# A nanobody against a SnoaL-like domain

A phenylalanine on one of the target's helices offers its aromatic ring to the nanobody, and side chains from all three binding loops (CDR1, CDR2 and CDR3) gather around it. The target is a SnoaL-like domain-containing protein from Micromonosporaceae, and the sequence used here may represent a single domain.

Target sequence: MSGTAEVVAFYAQSWINCDPGAVRRVIAGDAEIEWNLDQAVDDEELVQTLQRIAAFADSVTIVSTTCAGDRASLVYDCEAPFGTARMAEFVTVADGAVSEIRQVYDVVALRRYFPGLLDED

Starting nanobody sequence: EVQLVESGGGVVQPGGSLRLSCAASGFTFSDHIMYWYRQAAGIERELIASILPDGRAYYVDSVKGRFTISRDNSENTMYLQMNSLRAEDTGLYYCASENLFNRTIRKGEFGYWGQGTLVTVSS

Modelled complex:
Amino acid sequence: MSGTAEVVAFYAQSWINCDPGAVRRVIAGDAEIEWNLDQAVDDEELVQTLQRIAAFADSVTIVSTTCAGDRASLVYDCEAPFGTARMAEFVTVADGAVSEIRQVYDVVALRRYFPGLLDED
Amino acid sequence: EVQLVESGGGVVQPGGSLRLSCAASGFTFSDHIMYWYRQAAGIERELIASILPDGRAYYVDSVKGRFTISRDNSENTMYLQMNSLRAEDTGLYYCASENLFNRTIRKGEFGYWGQGTLVTVSS
Repeated sequence: MSGTAEVVAFYAQSWINCDPGAVRRVIAGDAEIEWNLDQAVDDEELVQTLQRIAAFADSVTIVSTTCAGDRASLVYDCEAPFGTARMAEFVTVADGAVSEIRQVYDVVALRRYFPGLLDED
Repeated sequence: EVQLVESGGGVVQPGGSLRLSCAASGFTFSDHIMYWYRQAAGIERELIASILPDGRAYYVDSVKGRFTISRDNSENTMYLQMNSLRAEDTGLYYCASENLFNRTIRKGEFGYWGQGTLVTVSS
């Protein structure tokens, strides 16, 4: 497994199974994080969202991981009590840390099955 | 028969040092991320350090610069060198492991945990 693949697997395992703050240690301090196109967020907002998904979900399955050079993509199925929401992340690794994250969420599934997660009030 | 056995805990004065060990058996050690967690009385267990199979290490801010995690894949053992110990470092220290190459991660299916070794920092 490449160094990129190891860092990316550690990133995913950190937010799914570890202490909520653990993922901050693998994210670069100046990382660029973006939700659903042009919705830039900081690492605190990312961590809070991942914590809420992990806390509410019954399980998270990594459906696929694909690595090419310093970049990777992950597809997750986040199983909630009444249904599953799929999420994808496109990640860049630099110097042993995640330097870019672009997330794509199924907004309809998240709103339906993860109450309150996408509330913008 | 998976076992993670911590050792090296004890009583030490502030500013002192301890070295913890975690001996692993029953799984392919070199495929696992290894972790140190600690738990102070009445508080939830907290992750303090992680180490990947290739030796790349990650720390929380409260221990960075004072603690060093390391592993010896040929001996199936992980270590935590703790320097400049403070009273707030007192607690039960656990090793834990997770298979790095799992494609399915289920909440509550964190790999394996040790029983813990007690570290007391008191004057």

All structures and binding outcomes described here come from computation, not measurement. Residues are numbered sequentially along each chain, without an antibody numbering scheme.

That phenylalanine is target Phe10, and the helical surface around it also presents Glu6, Gln13 and Arg25. Beside this surface, the nanobody's CDR3 forms backbone hydrogen bonds with a target strand at Val60 and Ile62. Each design below adds substitutions to the template, meaning the best design so far, and is compared with it.

## Around the target's aromatic ring

The first design pairs Ile33Leu in CDR1 with Phe110Ser in CDR3, and predicted affinity is essentially unchanged. Leucine rests against target Phe10 as isoleucine does, while serine keeps only a trace of the contact that binder Phe110 makes with target Asn17. Both positions seem to have some latitude, although opposing effects could cancel. The starting sequence remains the template.

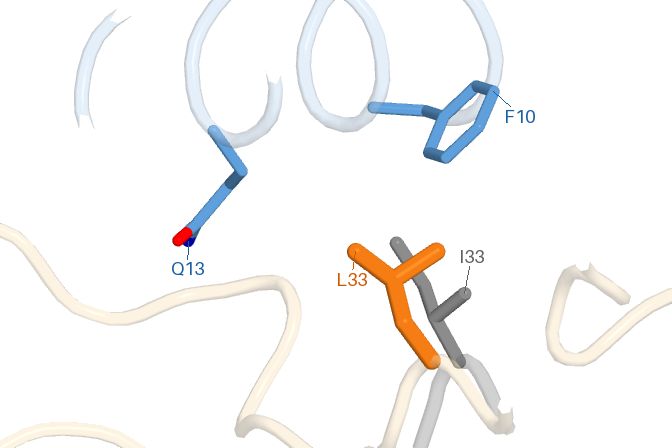
Ile33Leu beside target Phe10 and Gln13, with the old side chain in gray, the new one in orange and target residues in blue. Dashes in these pictures mark polar contacts in a single prediction; a bond that most other predictions lack is treated as absent in the text.

## CDR3 along the target strand

Phe101Leu and Thr104Leu, both in CDR3, together bring a predicted loss. In the template, binder Phe101 only grazes target Met1, and binder Thr104 only grazes target Thr61. The variant cannot be placed reliably on the target, and such light contacts do not explain the loss or show which substitution causes it. Neither is kept.

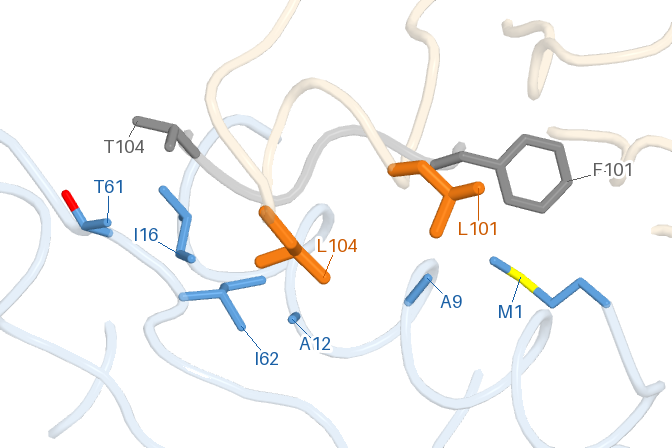
Thr104Leu and Phe101Leu laid onto the template's pose, near target Met1, Ala9, Ile16, Thr61 and Ile62.

With Arg106Ser alone, predicted affinity falls. This CDR3 arginine lies against Ser59 on the target strand, and the serine variant has no dependable modelled pose. Arginine's long side chain may cover surface that serine is too short to reach. The template retains Arg106.

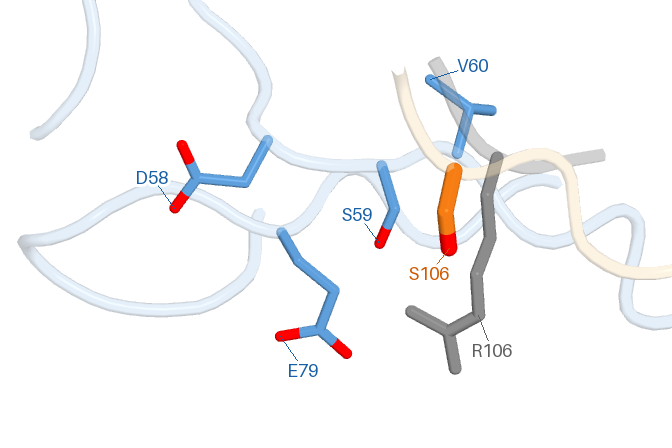
Arg106Ser with target Asp58, Ser59, Val60 and Glu79.

Combining Arg103Thr with Lys107Arg in the same loop is predicted to boost binding. Binder Thr103 preserves the backbone pairing with target Ile62 but gives up a hydrogen bond to the backbone of target Val63. At binder position 107, lysine hydrogen-bonds to the backbone of target Ala55 and Ala57. Arginine instead bonds to the backbone of target Phe56 and Ala57, lies against Ala55 and Asp58, and engages Asp58 through both a salt bridge and backbone pairing.

Arginine's flat, charged tip can donate hydrogen bonds in several directions, which suits a helix end with exposed carbonyls and a nearby acid. That is a plausible source of the gain, but neither substitution is tested alone. Both enter the template.

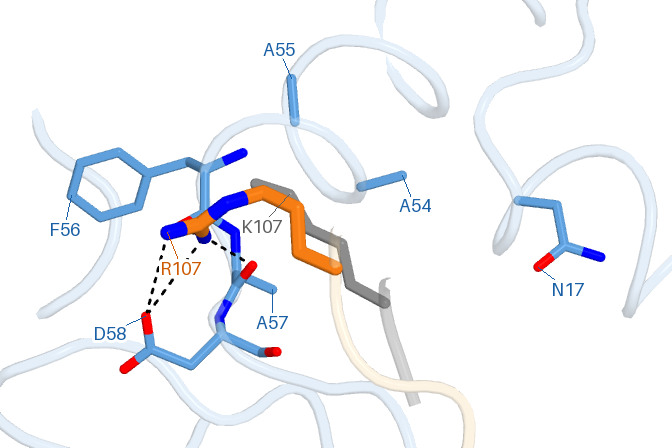
Lys107Arg among target Asn17, Ala54, Ala55, Phe56, Ala57 and Asp58.

## CDR2 and CDR3 across the helical face

Ser50Ile and Leu52Ile in CDR2 leave predicted affinity about level. Binder Ile50 keeps serine's contact with target Phe10 and also reaches Ala22. Binder Ile52 still meets target Glu6 and Phe10 but loses leucine's contact with Val7. Elsewhere, binder Leu47 gains target Gly21, and target Phe10 exchanges binder Tyr35 for binder Leu100 as a neighbor. The packing appears rearranged without net benefit, so the template stays as it is.

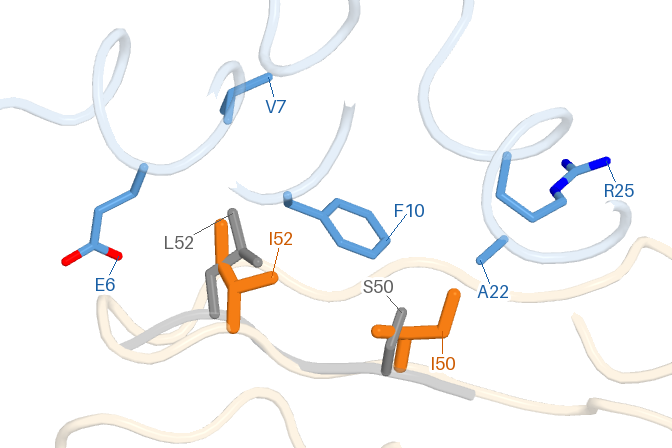
Leu52Ile and Ser50Ile facing target Glu6, Val7, Phe10, Ala22 and Arg25.

Glu98Gln, near the start of CDR3, is predicted to diminish binding. Glutamate hydrogen-bonds to target Asn17, whereas glutamine only brushes Asn17 and Gln13. Binder Arg107 also loses its hydrogen bonds to the backbone of target Phe56 and Ala57. Since glutamate and glutamine are nearly the same size, the charged group may help to organize the loop. Glu98 stays.

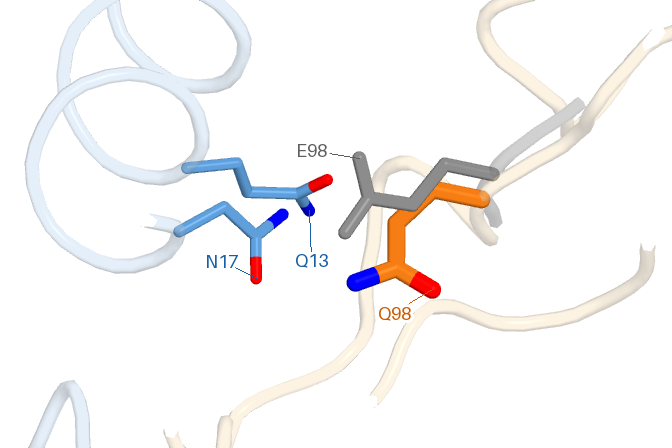
Glu98Gln near target Gln13 and Asn17.

The next design carries Leu100Ile in CDR3, and predicted affinity rises sharply. Both side chains sit against target Met1, Glu6 and Ala9, and both residues hydrogen-bond through their backbone to target Gln13, so the contacts do not explain the difference. Isoleucine branches closer to the backbone and may fit the helix more snugly or restrain the loop. Even isomers can differ greatly in predicted binding. Ile100 is carried forward.

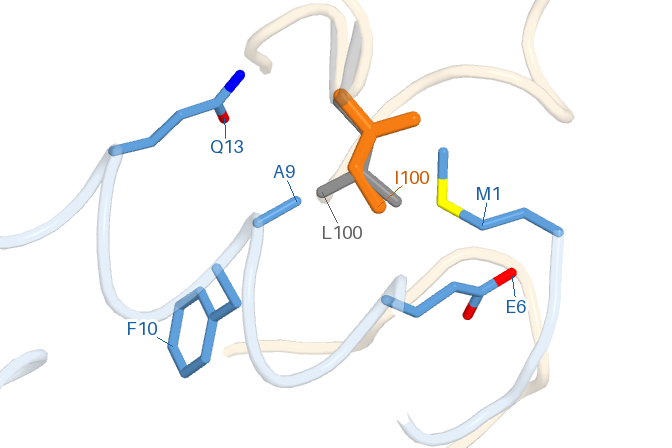
Leu100Ile against target Met1, Glu6, Ala9, Phe10 and Gln13.

In CDR2, Arg56Tyr with Tyr58Asn produces a large predicted loss. The template's Arg56 touches target Val7 and Gly96. Its Tyr58 spans target Phe10, Arg25 and Val26 and hydrogen-bonds to the backbone of Gly96. The variant has no trustworthy pose, so its contacts are unknown. Asparagine is probably too small and polar to stand in for the ring, though the change at binder position 56 may also contribute. Both are set aside.

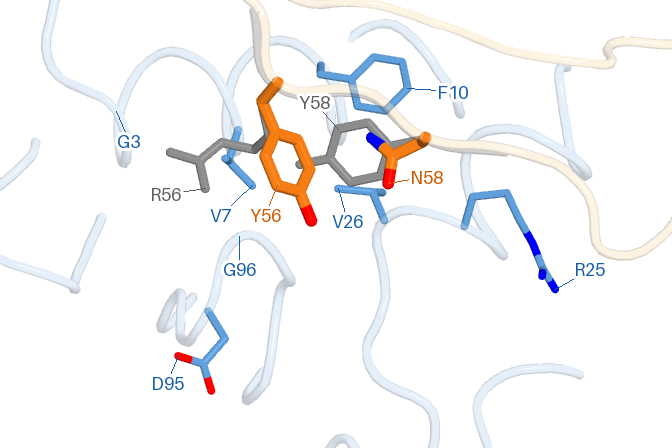
Tyr58Asn and Arg56Tyr laid onto the template's pose, near target Val7, Phe10, Arg25, Val26 and Gly96.

Back in CDR3, Glu98Tyr lowers predicted affinity. In the current template, the glutamate makes only glancing contact with target Gln13. Tyrosine settles against that residue, but binder Asn102 loses its backbone hydrogen bond to it, and binder Ile100 loses contact with target Glu6. The bulky ring seems to gain its contact at its neighbors' expense, which is a reason to look beyond the substituted residue. The template keeps Glu98.

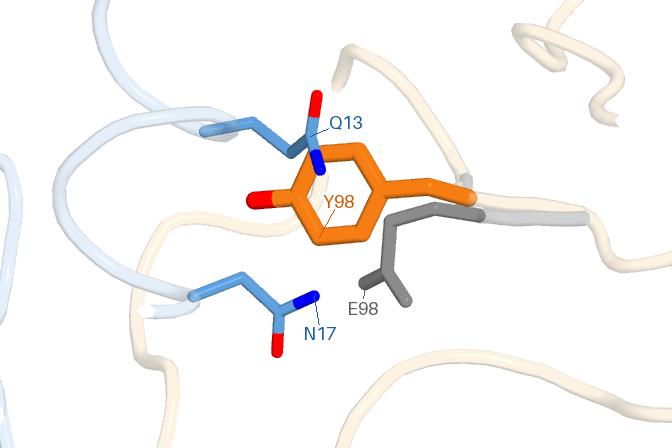
Glu98Tyr beside target Gln13 and Asn17.

Asp54Ser in CDR2 yields a predicted gain. The aspartate hydrogen-bonds through its backbone to target Glu6 and lies against it, bringing negative charges close together. Serine keeps the backbone bond and adds a hydrogen bond from its side chain to Glu6. Replacing a repelling charge with a neutral donor probably accounts for the gain, even though binder Arg56 loses contact with target Val7. Ser54 joins the template.

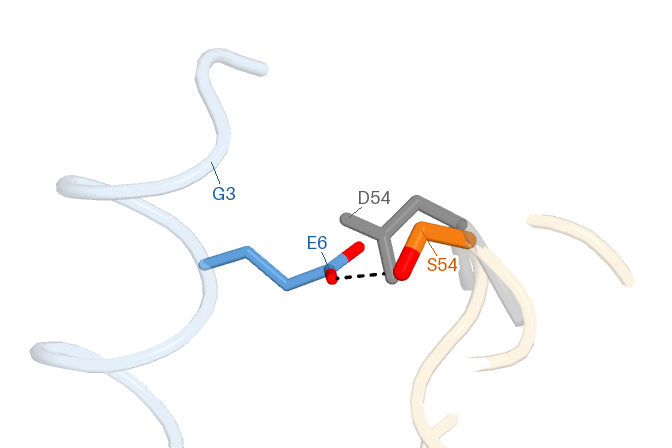
Asp54Ser with target Gly3 and Glu6.

## The patch by target Arg25 and Gly96

Predicted affinity falls when Arg56His and Tyr58Leu are made together in CDR2. Histidine stays against target Gly96 and gains a hydrogen bond to its backbone. Leucine retains contact with target Phe10 and Arg25, but lacks tyrosine's contact with Val26 and its bond to Gly96. This suggests that a hydrophobic side chain does only part of tyrosine's job, although the histidine's effect cannot be separated. The template is unchanged.

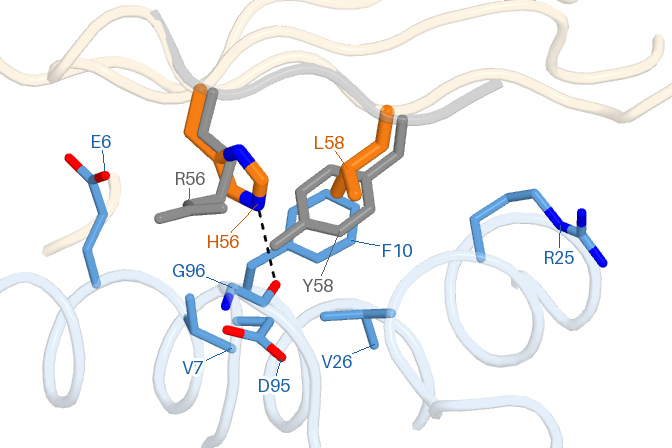
Tyr58Leu and Arg56His among target Val7, Phe10, Arg25, Val26 and Gly96.

A design with Tyr58Asp in CDR2 and Glu98Asp in CDR3 shows a predicted loss. The binder's new Asp58 touches target Phe10 and Arg25 and forms a salt bridge with the latter, but the links to target Val26 and Gly96 disappear. Binder Asp98 makes fuller contact with target Gln13 than glutamate does.

The changes spread further. Binder Ile33 gains target Ala9, and binder Tyr35 trades target Phe10 for a hydrogen bond to Gln13. In the framework, binder Leu47 shifts from target Ala22 to Asp19, while binder Tyr37 loses its hydrogen bond to that aspartate. The new salt bridge apparently cannot offset what the pair disturbs, and neither substitution is adopted.

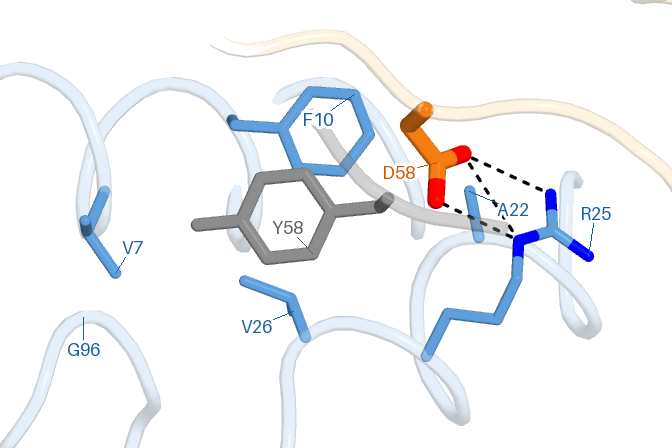
Tyr58Asp near target Phe10, Ala22, Arg25, Val26 and Gly96.

## Along the target's first helix

Leu52Phe in CDR2, combined with Glu98Asp, is predicted to diminish binding greatly. In the template, binder Leu52 nestles against target Glu6, Val7 and Phe10, while binder Glu98 skims target Gln13 and Asn17. No reliable pose emerges for the variant. A rigid ring may be too large for leucine's space, but Glu98Asp is never tested alone and may share responsibility. Neither is carried forward.

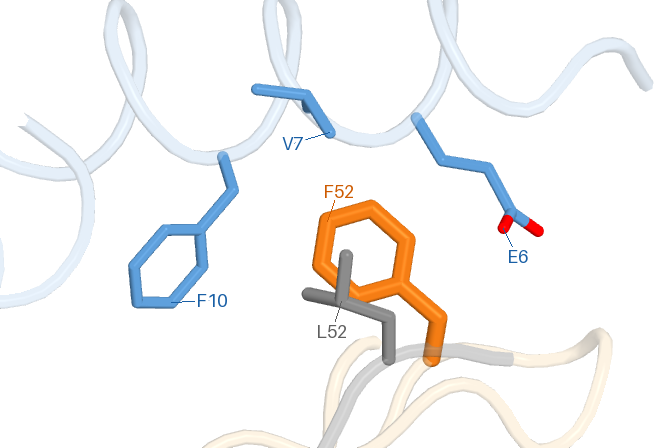
Leu52Phe against target Glu6, Val7 and Phe10.

With Ile100Lys and Glu109Asn in CDR3, predicted affinity falls steeply. Lysine forms a salt bridge with target Glu6 but forfeits isoleucine's close fit against Met1, Glu6 and Ala9, along with the backbone hydrogen bond to Gln13. Binder Phe101 also loses target Met1. Binder position 109 goes from a faint contact with target Asn17 to no steady contact. The lost packing around position 100 is the likelier cause, though the pair does not isolate it. The template keeps both of its residues.

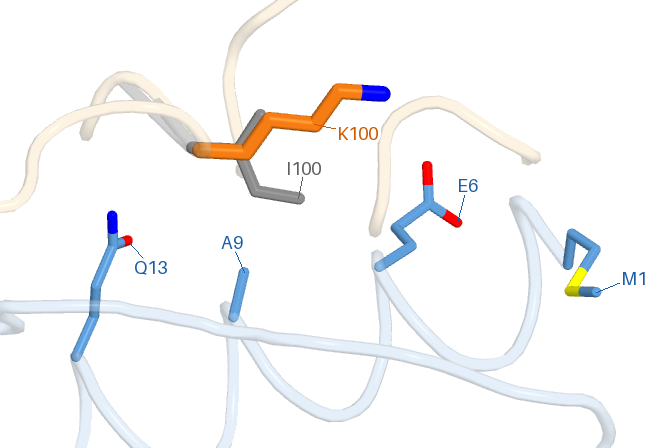
Ile100Lys with target Met1, Glu6, Ala9 and Gln13.

Ser50Leu and Leu52Asn in CDR2 give a large predicted loss. Both template residues touch target Phe10, and binder Leu52 also reaches target Glu6 and Val7. The variant's position on the target is uncertain. Asparagine may put a polar amide against a largely nonpolar patch, or leucine may fit poorly at position 50. Size alone is a doubtful explanation there, since the earlier design with Ile50 holds its predicted affinity. The template does not change.

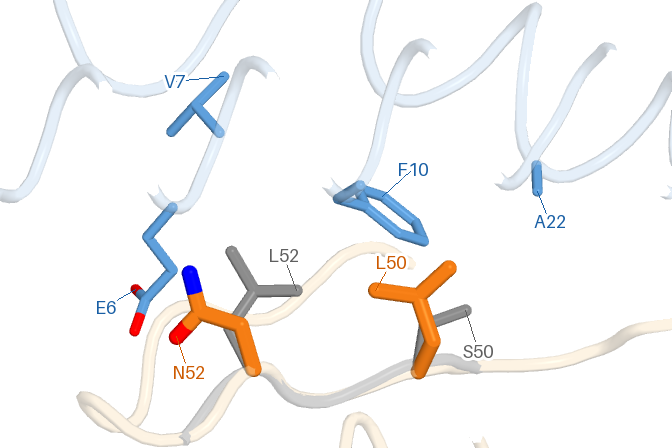
Leu52Asn and Ser50Leu laid onto the template's pose, near target Glu6, Val7, Phe10 and Ala22.

## The whole interface

The best design overall carries Asp54Ser, Leu100Ile, Arg103Thr and Lys107Arg. Its predicted affinity is far above that of the starting nanobody, and its interface is modelled with confidence.

Final nanobody sequence: EVQLVESGGGVVQPGGSLRLSCAASGFTFSDHIMYWYRQAAGIERELIASILPSGRAYYVDSVKGRFTISRDNSENTMYLQMNSLRAEDTGLYYCASENIFNTTIRRGEFGYWGQGTLVTVSS

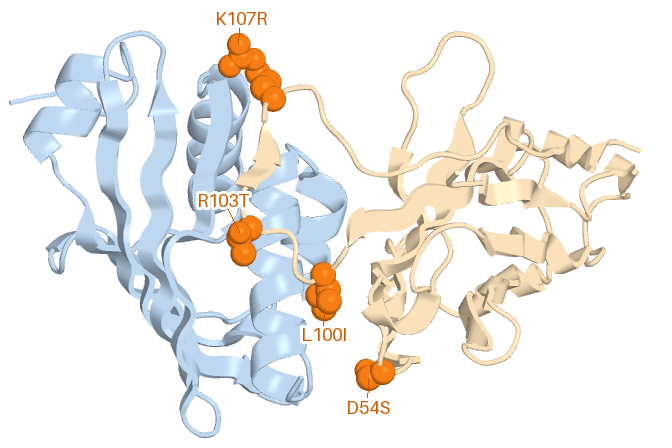
The whole final complex, with the target in pale blue, the binder in pale orange and the side chains that differ from the start as orange spheres.

On the helical face, the predictions favor closely fitted hydrophobic side chains: isoleucine at binder position 100 against target Met1, Glu6 and Ala9, and a leucine-sized aliphatic residue at position 52 beside target Phe10. They also favor tyrosine at binder position 58, where it covers target Phe10, Arg25 and Val26 and bonds to the backbone of Gly96.

Around that core, they favor a small neutral hydrogen-bond donor at binder position 54, facing target Glu6, and glutamate over glutamine or tyrosine at position 98. Along the target strand, the preferred CDR3 pairs its backbone through Thr103, Ile105 and Arg107, retains Arg106, and offers the charge of Arg107 to target Asp58.

The predictions argue against an acid at binder position 54 and serine at 106. On the less direct evidence of paired substitutions, they also argue against an aromatic or polar residue at 52, a smaller residue at 58 and lysine at 100. Designs that acquire a salt bridge while giving up hydrophobic contact on the helical face are predicted to bind more weakly.